Mutating an antibody Fv against the toxin RelE

The binder covers a largely helical surface of the addiction module toxin RelE, where nonpolar side chains lie among charged and polar ones and the adjoining loops offer further contacts.

Target sequence: MHIISRTKILQAQRDFTDCSGALEQWYRLTKRVQWQNFAEVKACFPAVDKVGDKYVFDVGGNKLRLIAAIHFNTGKVFVRAVMTHKAYDRGDWK

Starting antibody Fv: VH: QVQLVQSGAELKKPGASVKLSCKASGYKFTYYTISWVKQATGQGLEWIGEIFALHNLIYYNEKFKGRATLTADKSTSTAYMELRSLRSEDSAVYFCARAQHMTPFDIWGTGTTVTVSS VL: DIQMTQSPSSLSASVGDRVTITCKASDHNGYFLAWYQQKPGQAPRLLISGYSNRDTGVPSRFSGSGTGKDYTLTISSLQPEDFATYYCQQFAFFSRTFGGGTKVEIK

The predicted pose of the binder on its target:
């Protein structure tokens, strides 16, 4: 997939240093795959959830949520936000 | 029942090749990785590499890169590991093991013994 | 690649003892760590995933903890069936590395 927001990943790695490795692995795996549908996303990231038109990834052993839009037809992943699970549960990503 | 069934014991001469098989059953083969792990007699565990058949993603331990080849047959749900230019130090039990990306090995095969006689 | 230094390499203990095994990563591995148990002539068995989560059917006497690069497996009260070899494994950055193992023997 073509990941459009590497900058958001780098910022999250600085903000959440304990999860830097997990964020890097999410980026590197996502860059090397070409997902055709949600089932294929779930095969790579089993804890991924689809919420409306967004995809929510569990990163760093349930510490972070990475929120993305995925355009399967063009092979693009737009990283919208990376936040703590508490911030996510409050709805701070909406 | 989720299981990994490995091929039988192999006796090889130095310089030969061996191709080991690992047949998966009871789950969707393409949704999990298959790794290969070496354990020489009385020694620890050494990861060789893994294959994710859905996207044909293959990762190797640098020590085995160039000698080991991982393949998979999606139609038979079978993973293969070929090890070339065999040496006496390649005598070991070779396990296959299942995981998802960034997860540990939850299911292991029973292992295949490879003996390289000098 | 991230190396795992596991200690001790072996230990002798009695039934009921508290046993502690450590693994140190050579670099930050993002908490991608697991612990396995292996008995002679068997494949390894998963005990702990995500450095602290027990796998299904693993007794509560097994616990995992970790901070930064330092990880610990604890057996709170050793049982006869726990005499085995234990391995840590890291799996960050598309690579997997086992610790050298810890053989737990009956005293």
């Amino acid at each position: 997939m073509h990941i459009i927001s590497r900058t958001k990943i780098l910022q999250a790695q600085r903000d959440f240093t304990d999860c830097s490795g997990a964020l890097e692995q999410w980026y590197r795996l996502t860059k090397r795959v070409q997902w055709q549908n949600f089932a294929e996303v779930k095969a790579c990231f089993p804890a991924v959830d689809k919420v409306g038109d967004k995809y929510v990834f569990d990163v760093g052993g349930n510490k972070l949520r990475l929120i993305a839009a995925i355009h399967f037809n063009t092979g693009k992943v737009f990283v919208r936000a990376v936040m703590t699970h508490k911030a996510y549960d409050r709805g701070d990503w909406k | 029942q989720v299981q990994l069934v490995q091929s039988g014991a192999e006796l090889k001469k130095p310089g030969a090749s061996v191709k080991l098989s690992c047949k998966a059953s009871g789950y969707k083969f393409t949704y999990y990785t298959i790794s290969w792990v070496k354990q020489a007699t009385g020694q620890g565990l050494e990861w060789i590499g893994e294959i994710f058949a859905l996207h044909n993603l293959i990762y190797y331990n640098e020590k085995f890169k160039g000698r080991a080849t991982l393949t998979a047959d999606k139609s038979t749900s079978t993973a293969y590991m070929e090890l070339r230019s065999l040496r006496s130090e390649d005598s070991a039990v070779y396990f296959c093991a299942r995981a998802q990306h960034m997860t540990p090995f939850d299911i292991w095969g029973t292992g295949t013994t490879v003996t390289v006689s000098s | 690649d991230i190396q795992m230094t596991q200690s001790p390499s072996s230990l002798s203990a009695s039934v009921g003892d508290r046993v502690t095994i450590t693994c140190k990563a050579s670099d930050h591995n993002g908490y991608f760590l697991a612990w396995y148990q292996q008995k002679p002539g068997q494949a390894p068995r998963l005990l702990i995933s995500g450095y602290s989560n027990r796998d299904t059917g693993v007794p509560s006497r097994f616990s995992g903890s970790g901070t930064g690069k330092d990880y610990t497996l604890t057996i709170s009260s050793l049982q006869p069936e726990d005499f085995a070899t234990y391995y840590c494994q890291q799996f960050a950055f598309f690579s997997r590395t086992f610790g050298g193992g810890t053989k737990v023997e009956i005293k």

Binder residues are marked heavy or light, and numbering is sequential along each chain. All structures and effects on binding are computed, not measured. Each trial mutates the parent sequence, the best design so far, and only improvements are carried forward.

Would heavy L57Q disrupt binding to the target?

Result: Yes, binding is predicted to suffer. Heavy Leu57, in CDR-H2, rests against target Arg32, and the variant cannot be placed reliably. Leucine probably suits the hydrocarbon stem of arginine better than a polar amide does.

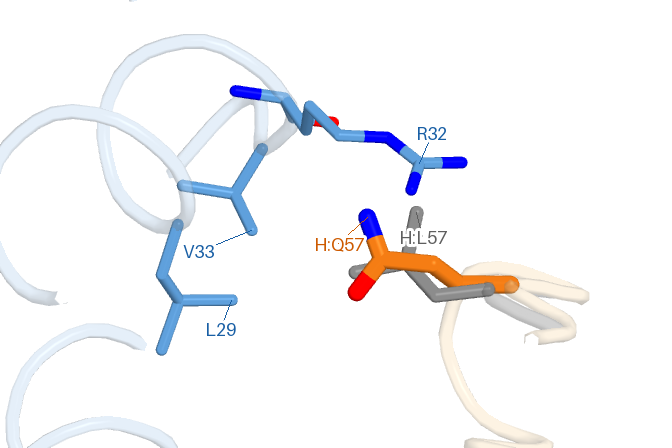
Heavy L57Q is overlaid on the parent's pose near target Leu29, Arg32 and Val33, with the old side chain gray, the new one orange and target residues blue. Each close-up shows one of several predicted models, with close polar atoms joined by dashes; a bond that most other predictions lack is treated as absent in the text.

Is binding better after light Y31R, or not?

Result: It is not; the prediction is worse. Light Tyr31, in CDR-L1, touches and hydrogen-bonds to target Asp18. Arginine could in principle pair with that aspartate, but the variant has no dependable pose, so the cause remains open.

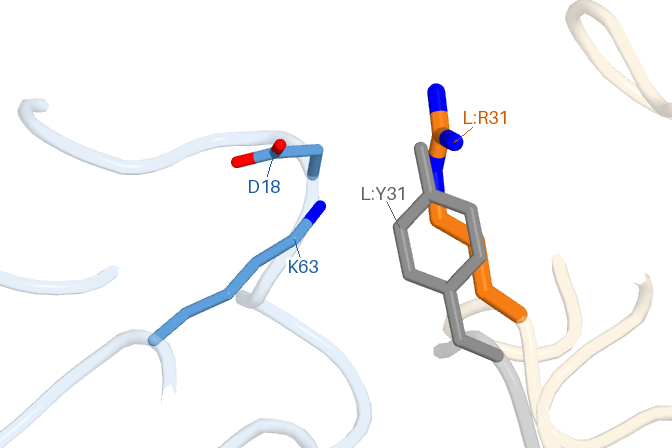
Light Y31R is shown with target Asp18 and Lys63.

How does heavy L57A fare against the parent sequence?

Result: It is predicted to fare worse. Alanine is probably too short to replace leucine against target Arg32, though the variant's position on the target is uncertain.

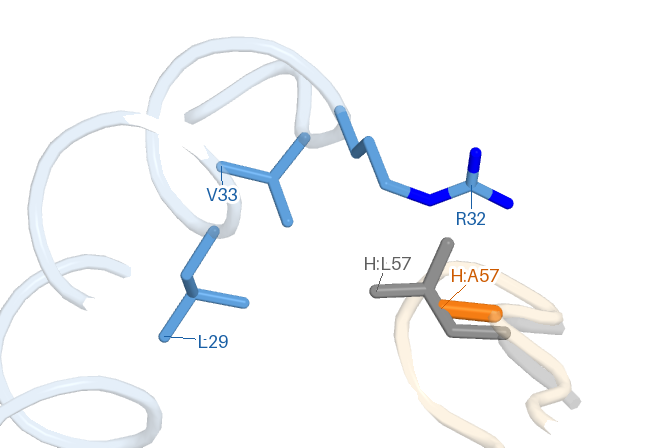
Heavy L57A is shown with target Leu29, Arg32 and Val33.

Does heavy H55S undermine what the parent sequence does well?

Result: Yes, modelled binding weakens. Heavy His55, in CDR-H2, lies against target Val33 and Gln34. No trustworthy pose emerges with serine, which may lack the bulk to cover this loop.

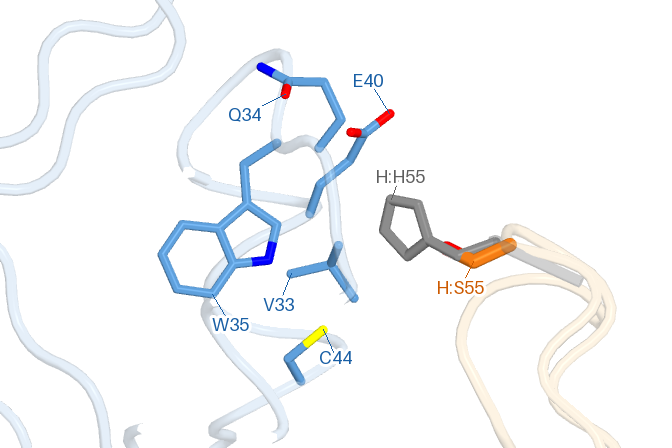
Heavy H55S is shown with target Val33, Gln34 and Trp35.

What is the likely effect of heavy M102F?

Result: A gain in binding is predicted, and the mutation is kept. In CDR-H3, heavy Met102 contacts target Gln25 and Phe45; phenylalanine retains both and also reaches Leu29. Its broad ring plausibly fits this largely nonpolar patch better than flexible methionine.

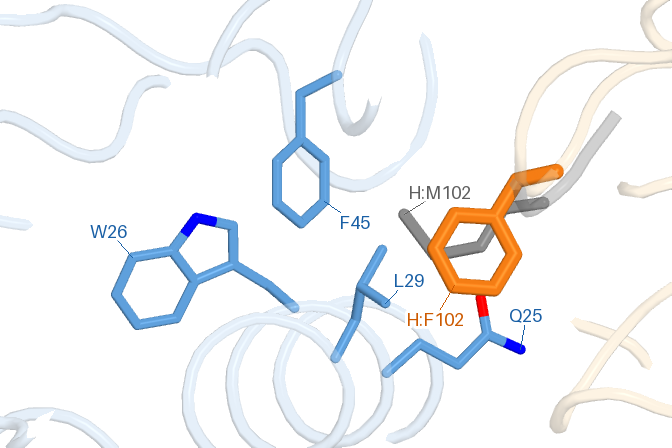
Heavy M102F is shown with target Gln25, Trp26, Leu29 and Phe45.

Which label fits light F93T: beneficial, detrimental or neutral?

Result: Detrimental, by prediction. Light Phe93, in CDR-L3, lies along a target helix at Gly21 and Gln25, whereas threonine only grazes Gln25. A new contact between light Phe32 and target Gly60 apparently cannot make up for the missing ring.

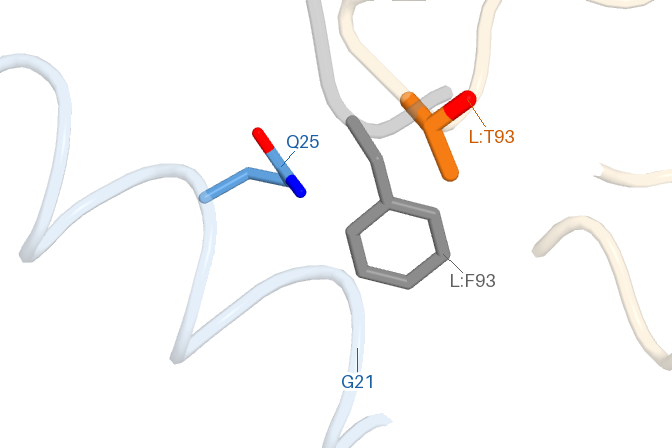
Light F93T is shown with target Gly21 and Gln25.

Would heavy H101P disrupt binding?

Result: No, it greatly enhances predicted binding and joins the parent sequence. Heavy His101, in CDR-H3, contacts target Leu29, while proline meets both Leu29 and Cys44. Heavy Phe52 and Gln100 gain contact with target Ala43, although heavy His55 loses target Gln34. The compact, rigid proline may both fit the nonpolar surface and steady the loop.

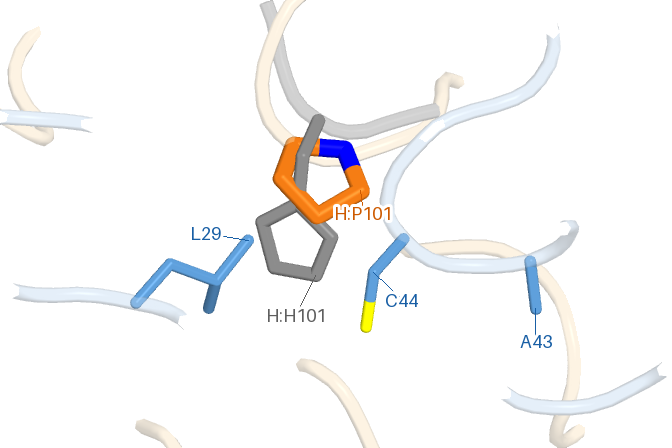
Heavy H101P is shown with target Leu29, Ala43 and Cys44.

Is binding better after light Y31G, or not?

Result: Not better; it is computed to be about unchanged, so tyrosine stays. In the current parent sequence, light Tyr31 touches and hydrogen-bonds to target Lys63. Glycine makes no lasting contact, which suggests that this interaction contributes little.

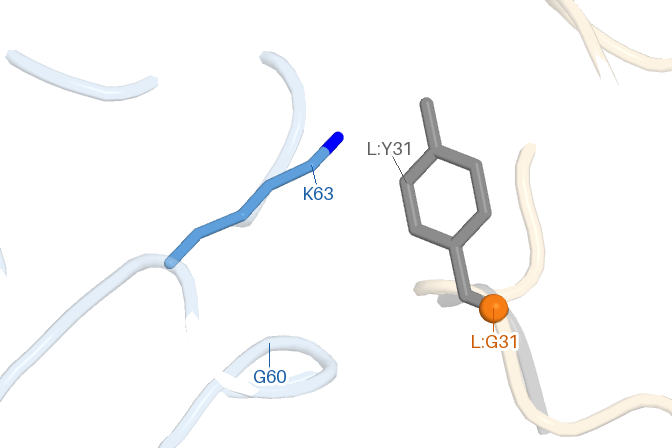
Light Y31G is shown with target Gly60 and Lys63.

Briefly, how does light F94I compare with the parent sequence?

Result: It fares worse in the prediction. Light Phe94, in CDR-L3, covers target Arg28 and Leu29, but isoleucine merely brushes Gln25. Heavy Tyr31 also loses target Glu40. Hydrophobicity alone seems insufficient without the ring's reach and flat face.

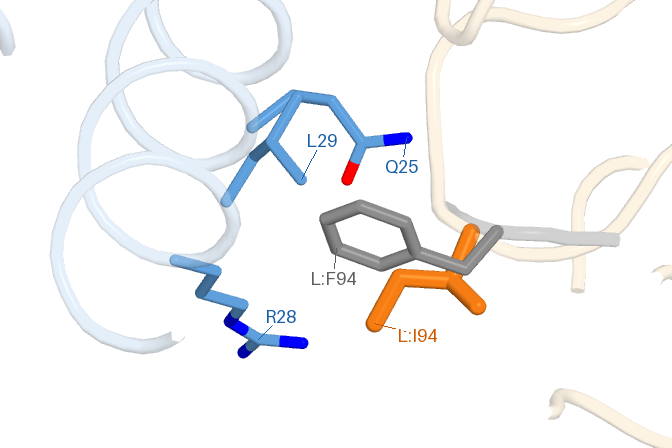
Light F94I is shown with target Gln25, Arg28 and Leu29.

Does heavy Q100Y undermine the parent sequence?

Result: Yes, it is expected to weaken binding. Heavy Gln100, in CDR-H3, sits against target Ala43 and Pro46 and hydrogen-bonds to the Ala43 backbone. Tyrosine keeps the packing but loses the bond, a likely reason for the decline. Elsewhere, light Phe93 gains target Glu24 and heavy Tyr31 loses target Glu40.

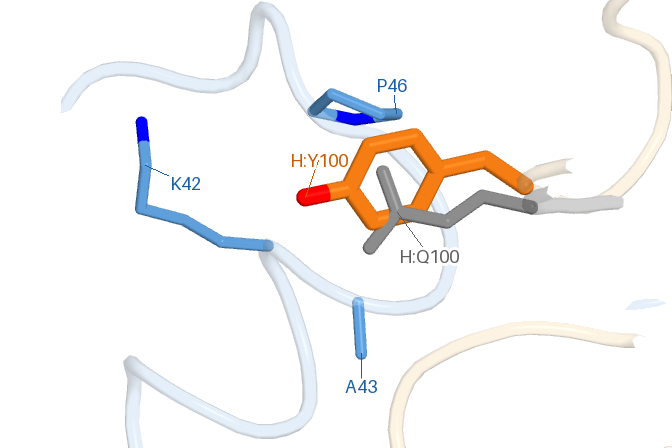
Heavy Q100Y is shown with target Lys42, Ala43 and Pro46.

What is the likely effect of heavy Q100L?

Result: A large loss in predicted binding. Leucine still touches target Ala43 and Pro46, but its side chain cannot hydrogen-bond, and heavy Phe52 loses contact with Ala43. Both replacements thus point to the value of glutamine's bond to the backbone near the end of this target helix.

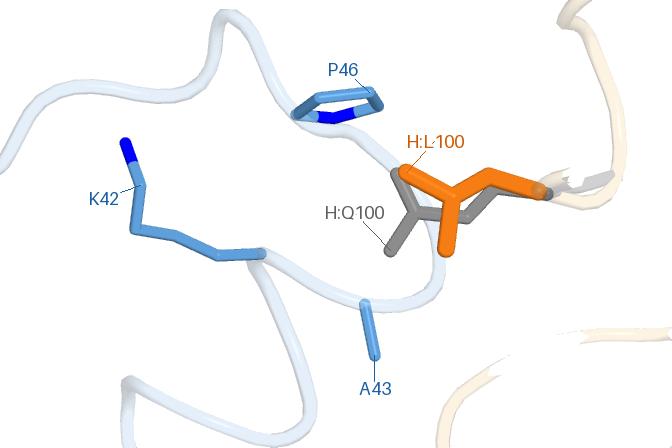
Heavy Q100L is shown with target Lys42, Ala43 and Pro46.

Is heavy F52L beneficial, detrimental or neutral?

Result: Strongly detrimental, as modelled. Heavy Phe52, in CDR-H2, presses on target Ala43 and Cys44. Leucine scarcely reaches Cys44, and heavy Gln100 loses its packing against Ala43. These small target residues probably need a large ring to fill the space above them.

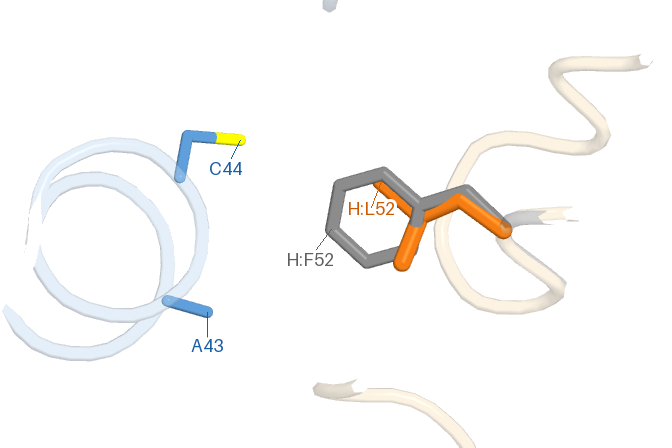
Heavy F52L is shown with target Ala43 and Cys44.

Would light A92N disrupt binding?

Result: No, it improves predicted binding and is carried forward. Light Ala92, in CDR-L3, hardly reaches target Gln25, while asparagine settles against it. Light Asn29 gains hydrogen bonds to the backbone of target Thr17 and Gly21, and heavy His55 regains target Gln34, although a backbone hydrogen bond from light Phe93 to Gln25 disappears. Part of the benefit may therefore come from repositioned neighbours.

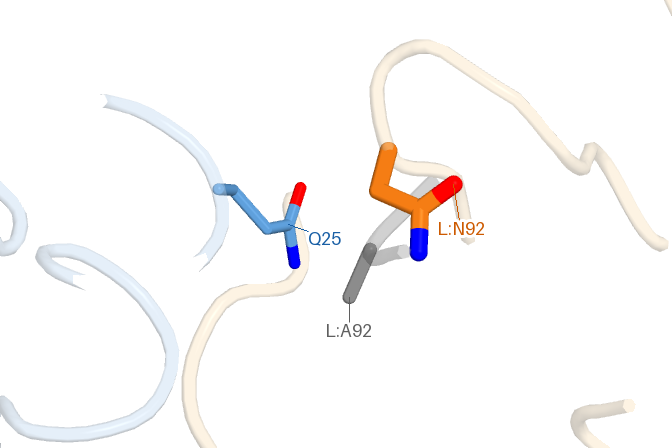
Light A92N is shown with target Gln25.

Is binding better after heavy L54E, or not?

Result: No, it is computed to be worse. Heavy Leu54, in CDR-H2, leans on target Glu40, and glutamate brings a second negative charge close to it. Repulsion is the likely cause. Heavy Tyr31 also loses Glu40, while light Phe94 gains target Gln25.

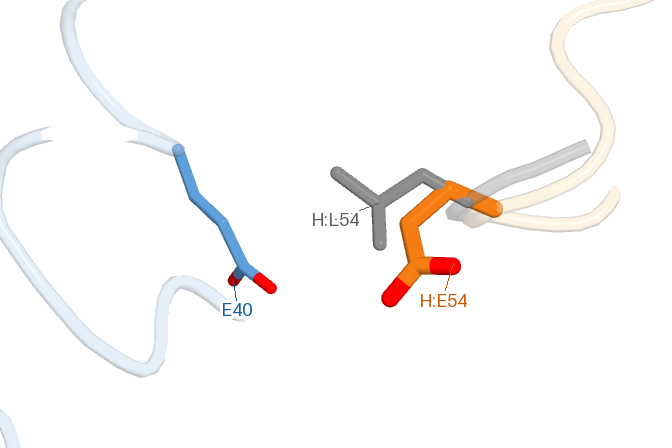
Heavy L54E is shown with target Glu40.

How, in short, does heavy F102T fare against the parent sequence?

Result: About equally, by prediction, so phenylalanine stays. Threonine gives up target Gln25 and Leu29, keeps Phe45 and hydrogen-bonds to the Cys44 backbone. Heavy Thr103 gains target Pro46 and light Tyr31 bonds to target Asp18, while other binder residues lose contacts with target Thr17, Gln34 and Glu40. The new interactions appear to balance the lost ones.

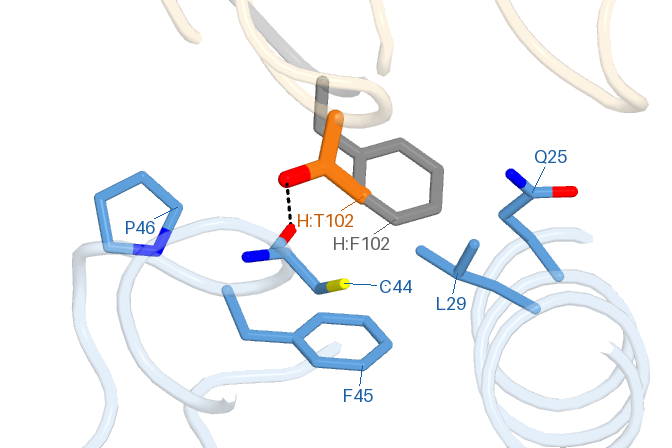
Heavy F102T is shown with target Gln25, Leu29, Cys44, Phe45 and Pro46.

Does heavy H55F undermine what the parent sequence does well?

Result: No, it keeps pace in the prediction, and histidine is retained. Phenylalanine holds target Val33 and trades Gln34 for Trp35 and Cys44. Heavy Tyr31 loses target Glu40, and light Asn29 loses its bond to target Thr17. Given serine's poorer outcome, a ring's bulk may matter more here than its polarity.

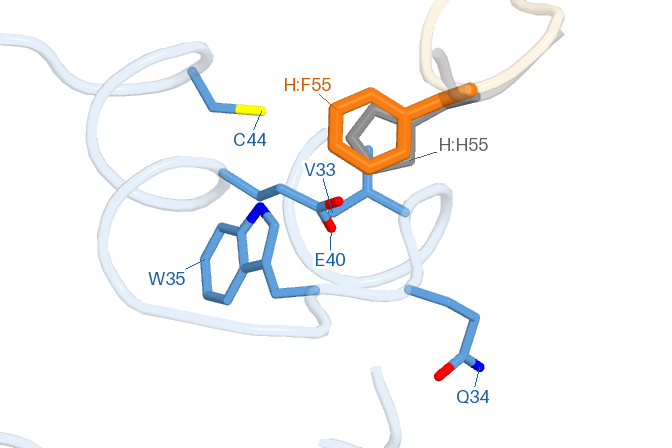
Heavy H55F is shown with target Val33, Gln34, Trp35 and Cys44.

What is the likely effect of heavy L57S?

Result: A large loss in binding is expected. Serine only skims target Arg32, where leucine packs, and a contact gained between heavy Gln100 and target Pro46 does not compensate. With glutamine and alanine also worse, the position seems to need both length and nonpolar character.

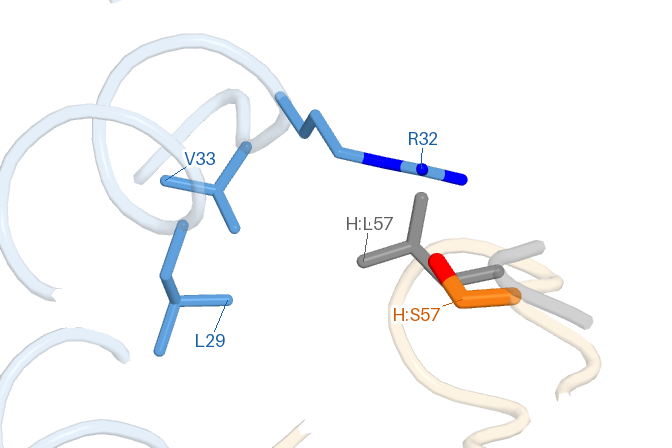
Heavy L57S is shown with target Leu29, Arg32 and Val33.

The best design combines heavy M102F, heavy H101P and light A92N. It is predicted to bind far better than the starting design, and its interface is modelled with confidence.

Final sequence: VH: QVQLVQSGAELKKPGASVKLSCKASGYKFTYYTISWVKQATGQGLEWIGEIFALHNLIYYNEKFKGRATLTADKSTSTAYMELRSLRSEDSAVYFCARAQPFTPFDIWGTGTTVTVSS VL: DIQMTQSPSSLSASVGDRVTITCKASDHNGYFLAWYQQKPGQAPRLLISGYSNRDTGVPSRFSGSGTGKDYTLTISSLQPEDFATYYCQQFNFFSRTFGGGTKVEIK

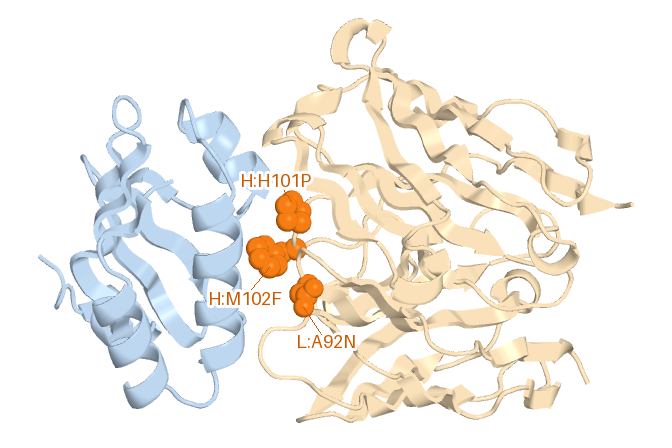
The final complex shows the target in pale blue and the binder in pale orange, with the side chains changed from the start as orange spheres.

Against RelE, the predictions favor close nonpolar packing around target Leu29, Cys44 and Phe45, supplied by phenylalanine at heavy 52, proline at heavy 101 and phenylalanine at heavy 102, where a hydrogen-bonding threonine does about as well. Around this patch, they favor leucines at heavy 54 and 57 against target Glu40 and Arg32, a ring at heavy 55, and phenylalanines at light 93 and 94. Amides suit heavy 100, where glutamine bonds to the target Ala43 backbone, and light 92, where asparagine meets target Gln25.

Light 31 tolerates glycine, although arginine fares worse there in the starting design. The predictions also argue against shrinking the rings at heavy 52, heavy 55, light 93 or light 94, putting a short or polar side chain at heavy 57, removing the hydrogen bond at heavy 100, or placing a negative charge beside target Glu40.